The target was a bacterial DUF2283 domain-containing protein: MAQYYFEREVRTSNGECYTVLEDGKSIGRLDLHFVPGIVHGTLVVSESLTQDAIQELMSMIDEDLTDAIGVERDDLVIHVHQGRDLGVFTHNDPNIHEGHGDSGTTTPPAGA

The starting binder was a 123-residue nanobody: QVQLVESGGGLVQPGGSLRLSCAASGFMFRFAYMTWVRQAPGKGPEWIATISPNDDTYYDDSTKGRFTISRDNAKNTLYLQMTSLKPEDTALYYCAKISAKNRSPGLGGIQYRGPGTQVTVSS

The two are predicted to dock like this:
Amino acid sequence: MAQYYFEREVRTSNGECYTVLEDGKSIGRLDLHFVPGIVHGTLVVSESLTQDAIQELMSMIDEDLTDAIGVERDDLVIHVHQGRDLGVFTHNDPNIHEGHGDSGTTTPPAGA
Amino acid sequence: QVQLVESGGGLVQPGGSLRLSCAASGFMFRFAYMTWVRQAPGKGPEWIATISPNDDTYYDDSTKGRFTISRDNAKNTLYLQMTSLKPEDTALYYCAKISAKNRSPGLGGIQYRGPGTQVTVSS
């Protein structure tokens, strides 16, 4: 059974950003925005994840956000997408981050 | 705020049937493992059945074949269909949400439960 973790990379007064890990391997991102009474977010995961894995992640997000963040909420709204990681681009980007998955990390969509 | 509200209990004769419902709110029901538990007066809680988000079902041996757990994710509702009821089935029946951190069938993973609905099987 796979082990999922959320590694926080960014915290602001009104939001948090996470890397989603499966057995230590990055398989997605979760970005959250805190508004009064509601937590909004976007979950993007690898095309390789099964629907069962996504359902498990959604259950963990719903539960773990209450425990880990400490923000009381009336609702949680998460937009979910599956996609191919195209890389990270910054002002000082040396292009080494682009295509981090070029060599052997890309999962064919049909195999999902 | 998590809420679980059971309904559908009542008095029924031996051999009869009853369908319990559990309306859920305050969490993402579609992604949760859900469980039915019962408790008779003076006895400890007894696990009945667990259902996964994908309708995989798990049953305790004592009610297997007579009770069926199901869910309707569009209505955020959990069900327990009971048939061939016996006086020994008399109990308070409650639904429960299972923690994502402990998704085993049984009593150990229960995170939240409802107040329950009474089922009484008597001649």

The site was a largely helical, acidic surface, where target residues D52, E56, D62, E63, D64 and D67 lay alongside Q55, S59 and the hydrophobic M58 and M60. A target strand supplied L76 and I78. In the starting design, CDR1 lay against the region around M58, CDR2 reached D52 and Q55, and CDR3 paired basic side chains with E56, E63 and D64.

Residues are numbered sequentially along each chain, not by an antibody scheme. All structures and effects on binding were computed, and none was measured. Each design was made from and compared with the template, meaning the best design up to that point.

## Design 1: M28Y

M28Y, in CDR1, made predicted binding much weaker. The methionine had packed against target M58, D62 and L76, with a backbone hydrogen bond to D62. The tyrosine variant could not be placed reliably, so a poor fit of its polar hydroxyl in this partly hydrophobic patch was only a possible explanation.

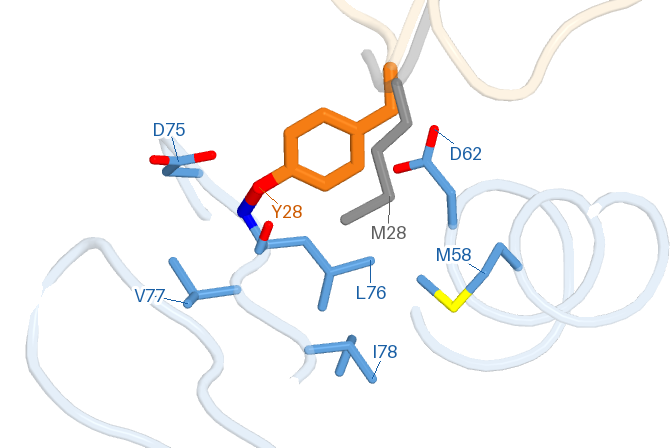
M28Y near target M58, D62, L76 and I78, with the old side chain in gray, the new one in orange and target residues in blue. Each close-up shows one of several predicted models, with close polar atoms joined by dashes; the description keeps to bonds found in a majority of the models.

## Design 2: R103H

With R103H in CDR3, computed binding went down. The arginine had rested against target E56 and formed a salt bridge with it. Histidine, shorter and mostly neutral, would probably replace that pairing poorly, although the variant's pose was too uncertain to show this.

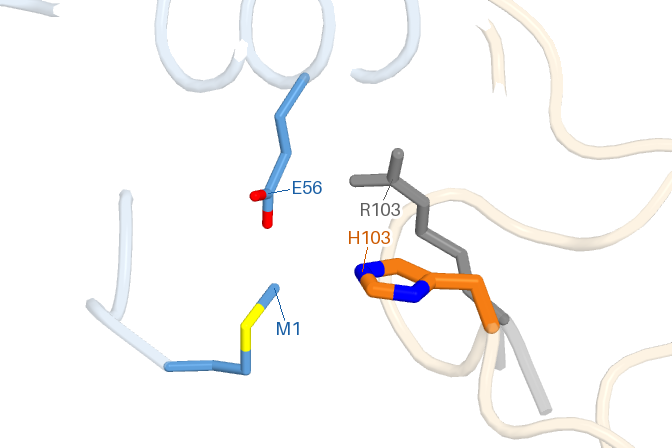
R103H beside target M1 and E56.

## Design 3: M28F

M28F was expected to enhance affinity, and this design became the template. Phenylalanine kept the methionine's contacts with target M58, D62 and L76 and also reached I78 on the strand. Wider hydrophobic packing may have explained the gain. The contrast with tyrosine suggested that the hydroxyl, more than the ring, had caused the earlier loss.

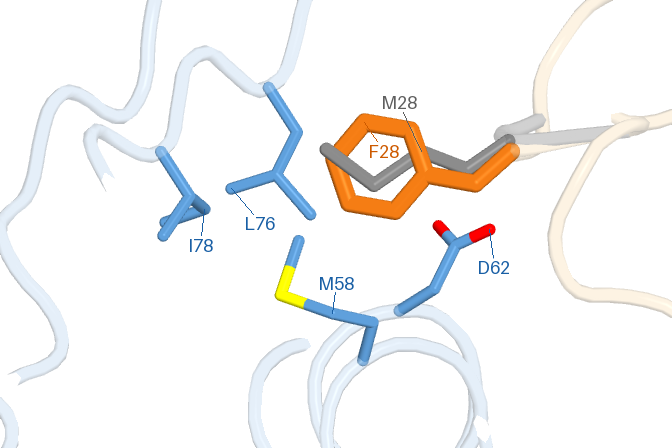
M28F among target M58, D62, L76 and I78.

## Design 4: F27R

The neighboring CDR1 edit F27R was predicted to be severely damaging. F27 had only grazed target D62, and no dependable pose emerged for the variant, so contacts did not explain the loss. The phenylalanine may have supported the shape of the loop.

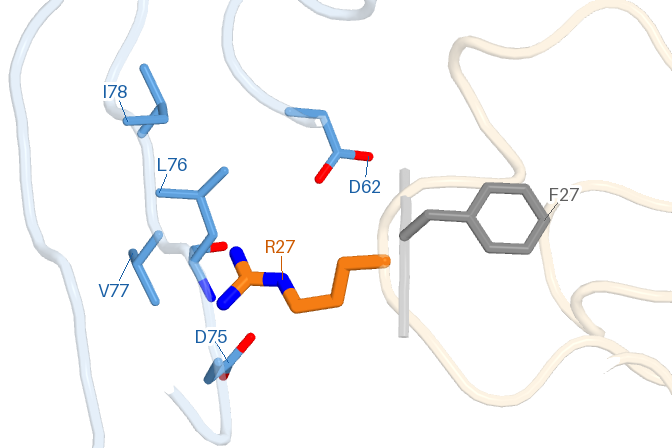
F27R, with the variant laid onto the template's pose, near target D62 and D75 to I78.

## Design 5: N54L

N54L, in CDR2, was expected to reduce affinity. The asparagine had hydrogen-bonded to target D52 and Q55, whereas leucine merely packed against Q55. A side chain with no polar group appeared less suited to this polar end of the site.

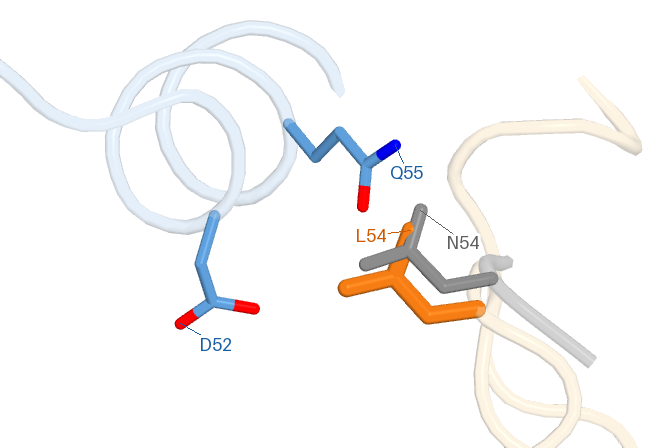
N54L beside target D52 and Q55.

## Design 6: Y112N

Y112N, in CDR3, left computed binding about the same and was not carried forward. The tyrosine's faint contact with target D67 disappeared, as did the hydrogen bond from binder S99 to target E63. Neither seemed essential in this template.

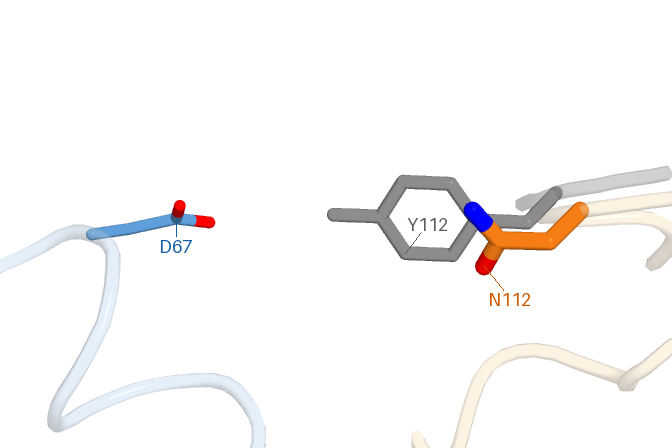
Y112N near target D67.

## Design 7: A32H

Predicted binding was stronger with A32H in CDR1. Alanine had scarcely reached target S59, but histidine packed against S59 and D62 and hydrogen-bonded to D62. The larger ring plausibly filled unused space while offering the carboxylate a polar partner. The template now carried M28F/A32H.

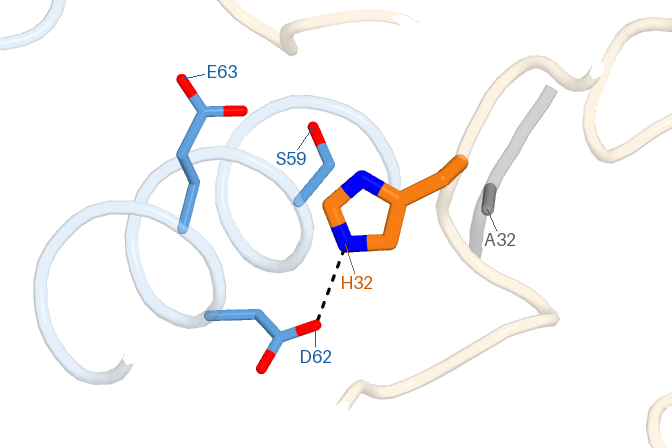
A32H beside target S59, D62 and E63.

## Design 8: K101R/R103S/Q111D

The CDR3 combination K101R/R103S/Q111D sent computed binding sharply down. R101 extended the lysine's salt bridging from target D64 to E63 and D67 as well, but S103 lost hold of E56. Binder Q111, which had packed against target E63 and hydrogen-bonded to D67, gave way to a negative charge near E63. Repulsion and the lost E56 pairing probably outweighed any gain, though the edits' separate effects were not resolved.

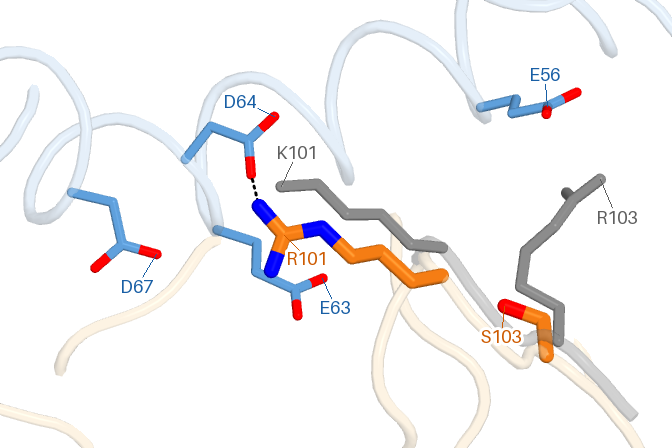
K101R/R103S with target E56, E63, D64 and D67.

## Design 9: H32A/L107I/Q111L

H32A/L107I/Q111L gave weaker predicted binding. Restoring alanine removed the histidine's packing and its hydrogen bond to target D62, and binder F31 no longer packed against S59. In CDR3, L111 stayed against target E63 but could not hydrogen-bond to D67, while position 107 had no lasting contact before or after. The loss agreed with design 7, but could not be assigned to H32A alone.

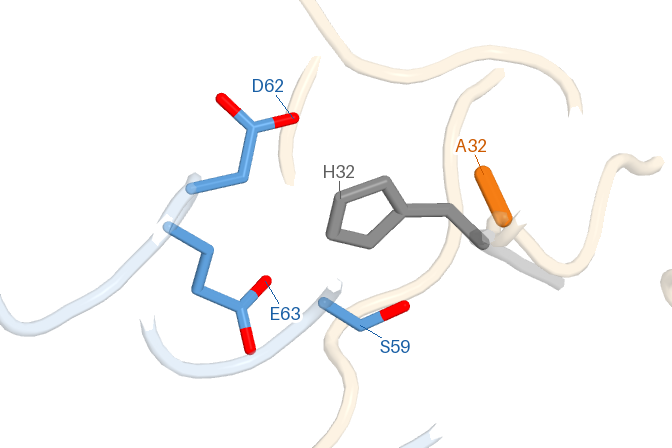
H32A beside target S59, D62 and E63.

## Design 10: Y112R

Y112R was predicted to be damaging. In this template the tyrosine hydrogen-bonded to target D67, whereas arginine found no stable partner, although binder Q111 gained a hydrogen bond to target E63. Positive charge alone was apparently not enough on this acidic surface.

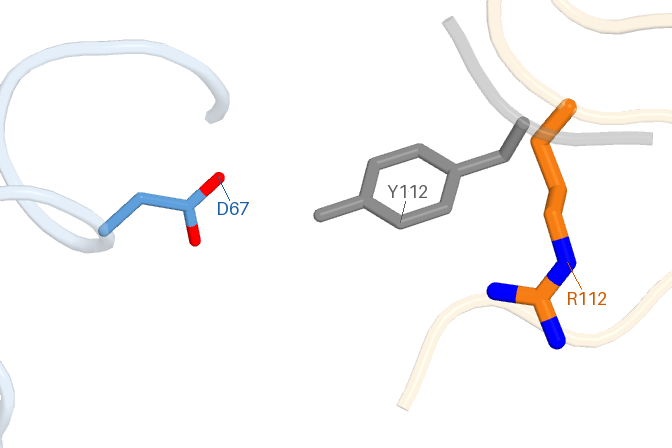
Y112R near target D67.

## Design 11: F28M/I98N/K101R

Computed binding went up with F28M/I98N/K101R, and all three edits entered the template. R101 kept the salt bridge to target D64 and added packing against M60, while binder A100 gained contact with target E63. N98 in CDR3, like the isoleucine before it, only brushed E63, and the restored M28 gave up target I78.

Since phenylalanine had been favored in design 3, the gain plausibly arose in CDR3. Arginine's ability to pack while pairing its charge offered one explanation, but no design isolated K101R or I98N.

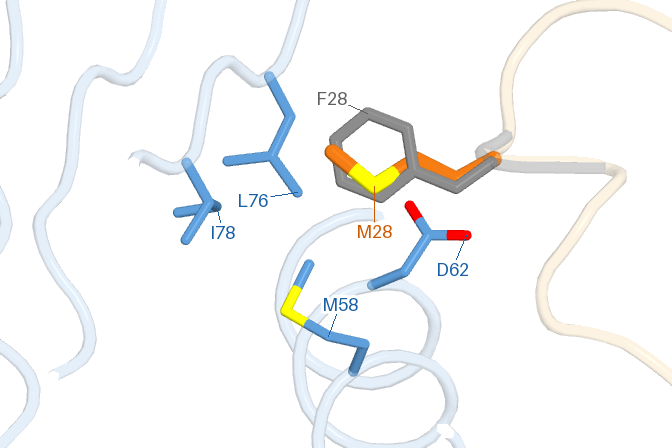
F28M among target M58, D62, L76 and I78.

## Design 12: R30Q/L107V/G108D

R30Q/L107V/G108D was predicted to be tolerated, with little change, and was not retained. Neither position 30 in CDR1 nor positions 107 and 108 in CDR3 engaged the target consistently, before or after. That probably explained why a shift toward negative charge carried no evident cost here.

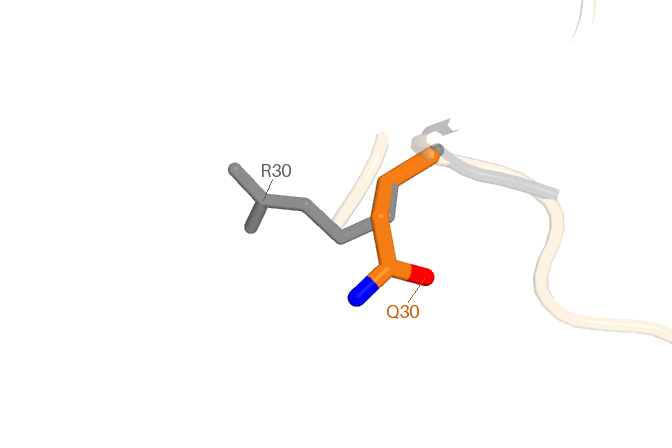
R30Q, with no target residue close enough to be drawn.

## Design 13: F31G

F31G, in CDR1, was expected to reduce affinity greatly. The ring had lain across target Q55, M58 and S59, whereas glycine made only glancing contact with S59. Binder M28 also lost its packing against target L76, and binder N54 its hydrogen bond to D52. F31 therefore seemed both to cover the helix and to help seat other interface residues.

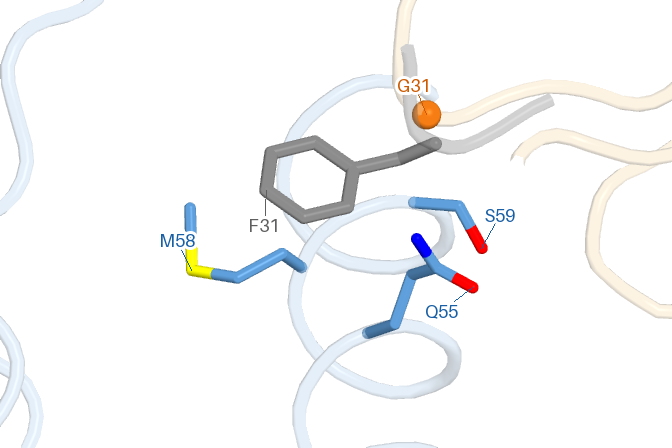
F31G beside target Q55, M58 and S59.

## Design 14: M28F/A100G/R103S

Predicted binding was far weaker for M28F/A100G/R103S. F28 again reached target I78, but G100 lost the alanine's packing against S59, M60 and E63, and S103 lost the salt bridge to E56. Elsewhere, binder F31 ceased packing against target S59, and binder Q111 and Y112 lost their hydrogen bonds to D67. Any benefit from F28 appeared too small to offset the CDR3 changes.

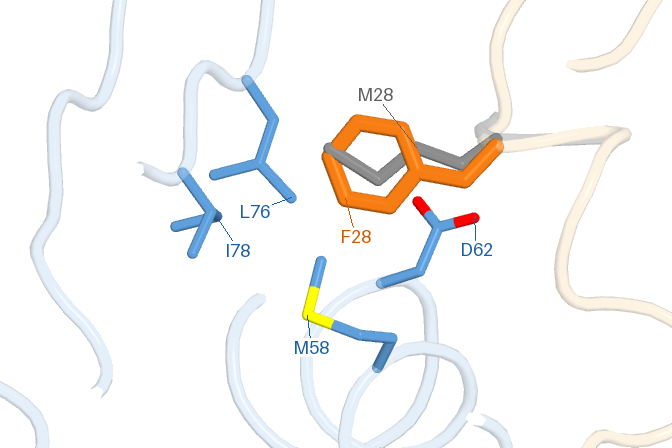
M28F among target M58, D62, L76 and I78.

## Design 15: A100G

With A100G alone, computed binding again went steeply down. The backbone hydrogen bond to target E63 survived, but packing against S59, M60 and E63 vanished, along with the bond from binder Q111 to target D67. Removing a methyl group was thus sufficient for a large predicted loss, perhaps because it left a gap against the helix and made the loop more flexible.

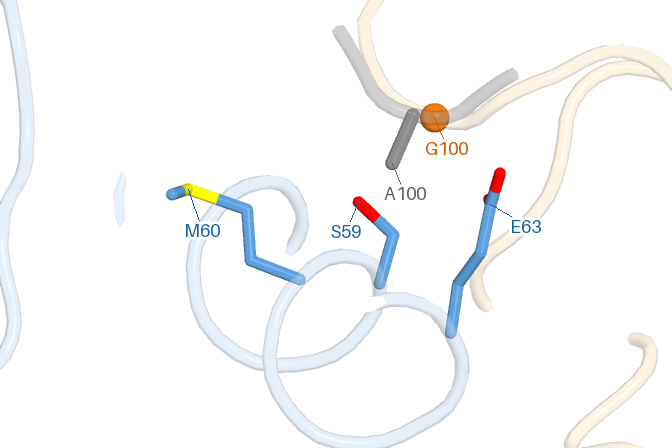
A100G beside target S59, M60 and E63.

## Design 16: N54S

N54S left predicted binding essentially unchanged, and the template kept its asparagine. Serine preserved the hydrogen bond to target Q55 but not the one to D52. Set beside the loss with leucine, this suggested that a small polar partner for Q55 mattered more than reaching D52.

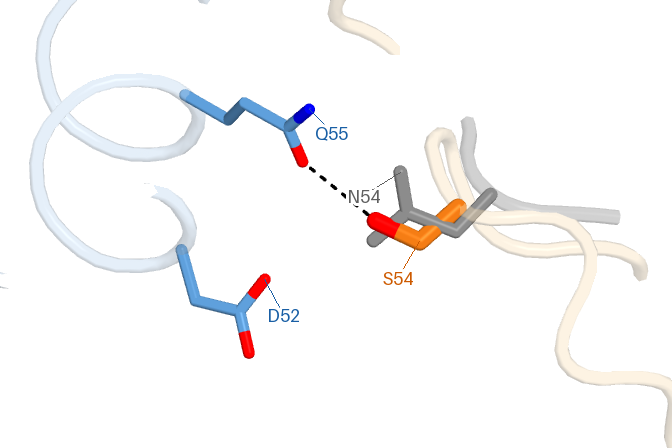
N54S beside target D52 and Q55.

## The resulting interface

The best design overall was design 11: QVQLVESGGGLVQPGGSLRLSCAASGFMFRFHYMTWVRQAPGKGPEWIATISPNDDTYYDDSTKGRFTISRDNAKNTLYLQMTSLKPEDTALYYCAKNSARNRSPGLGGIQYRGPGTQVTVSS

It differed from the start by A32H/I98N/K101R, position 28 having returned to methionine. Its predicted binding was much stronger than that of the starting nanobody, and its interface was modelled with confidence.

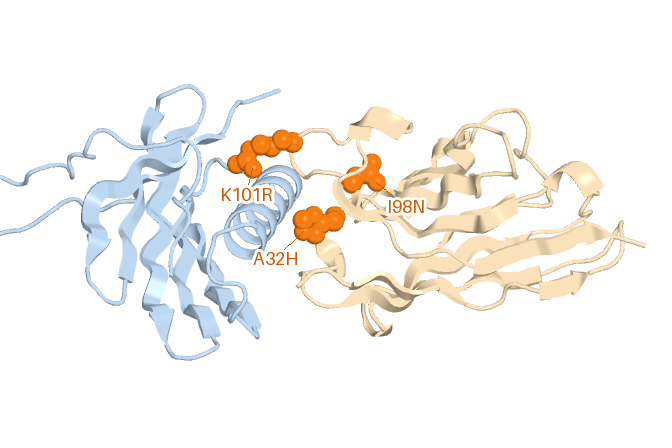
The whole final complex, with the target in pale blue, the binder in pale orange and the side chains changed by A32H/I98N/K101R as orange spheres.

In CDR1, the predictions favored hydrophobic cover for the region around target M58 and L76, supplied by F31 and by methionine or phenylalanine at position 28. Phenylalanine was preferred in the direct comparison, although the best design carried methionine. They also favored histidine at binder position 32, within hydrogen-bonding reach of target D62, and a small polar residue at position 54 facing Q55.

In CDR3, the favored arrangement placed A100 closely against the helix and paired binder K97, R101 and R103 with target E63, D64 and E56, respectively. Binder S99 hydrogen-bonded to E63, and Q111 and Y112 to D67, although K97 and S99 were never varied. The predictions disfavored glycine at binder positions 31 and 100, tyrosine at 28, leucine at 54, arginine at 27 or 112, and replacement of R103. An acidic residue near target E63 also appeared worth avoiding, though it was tried only in combination.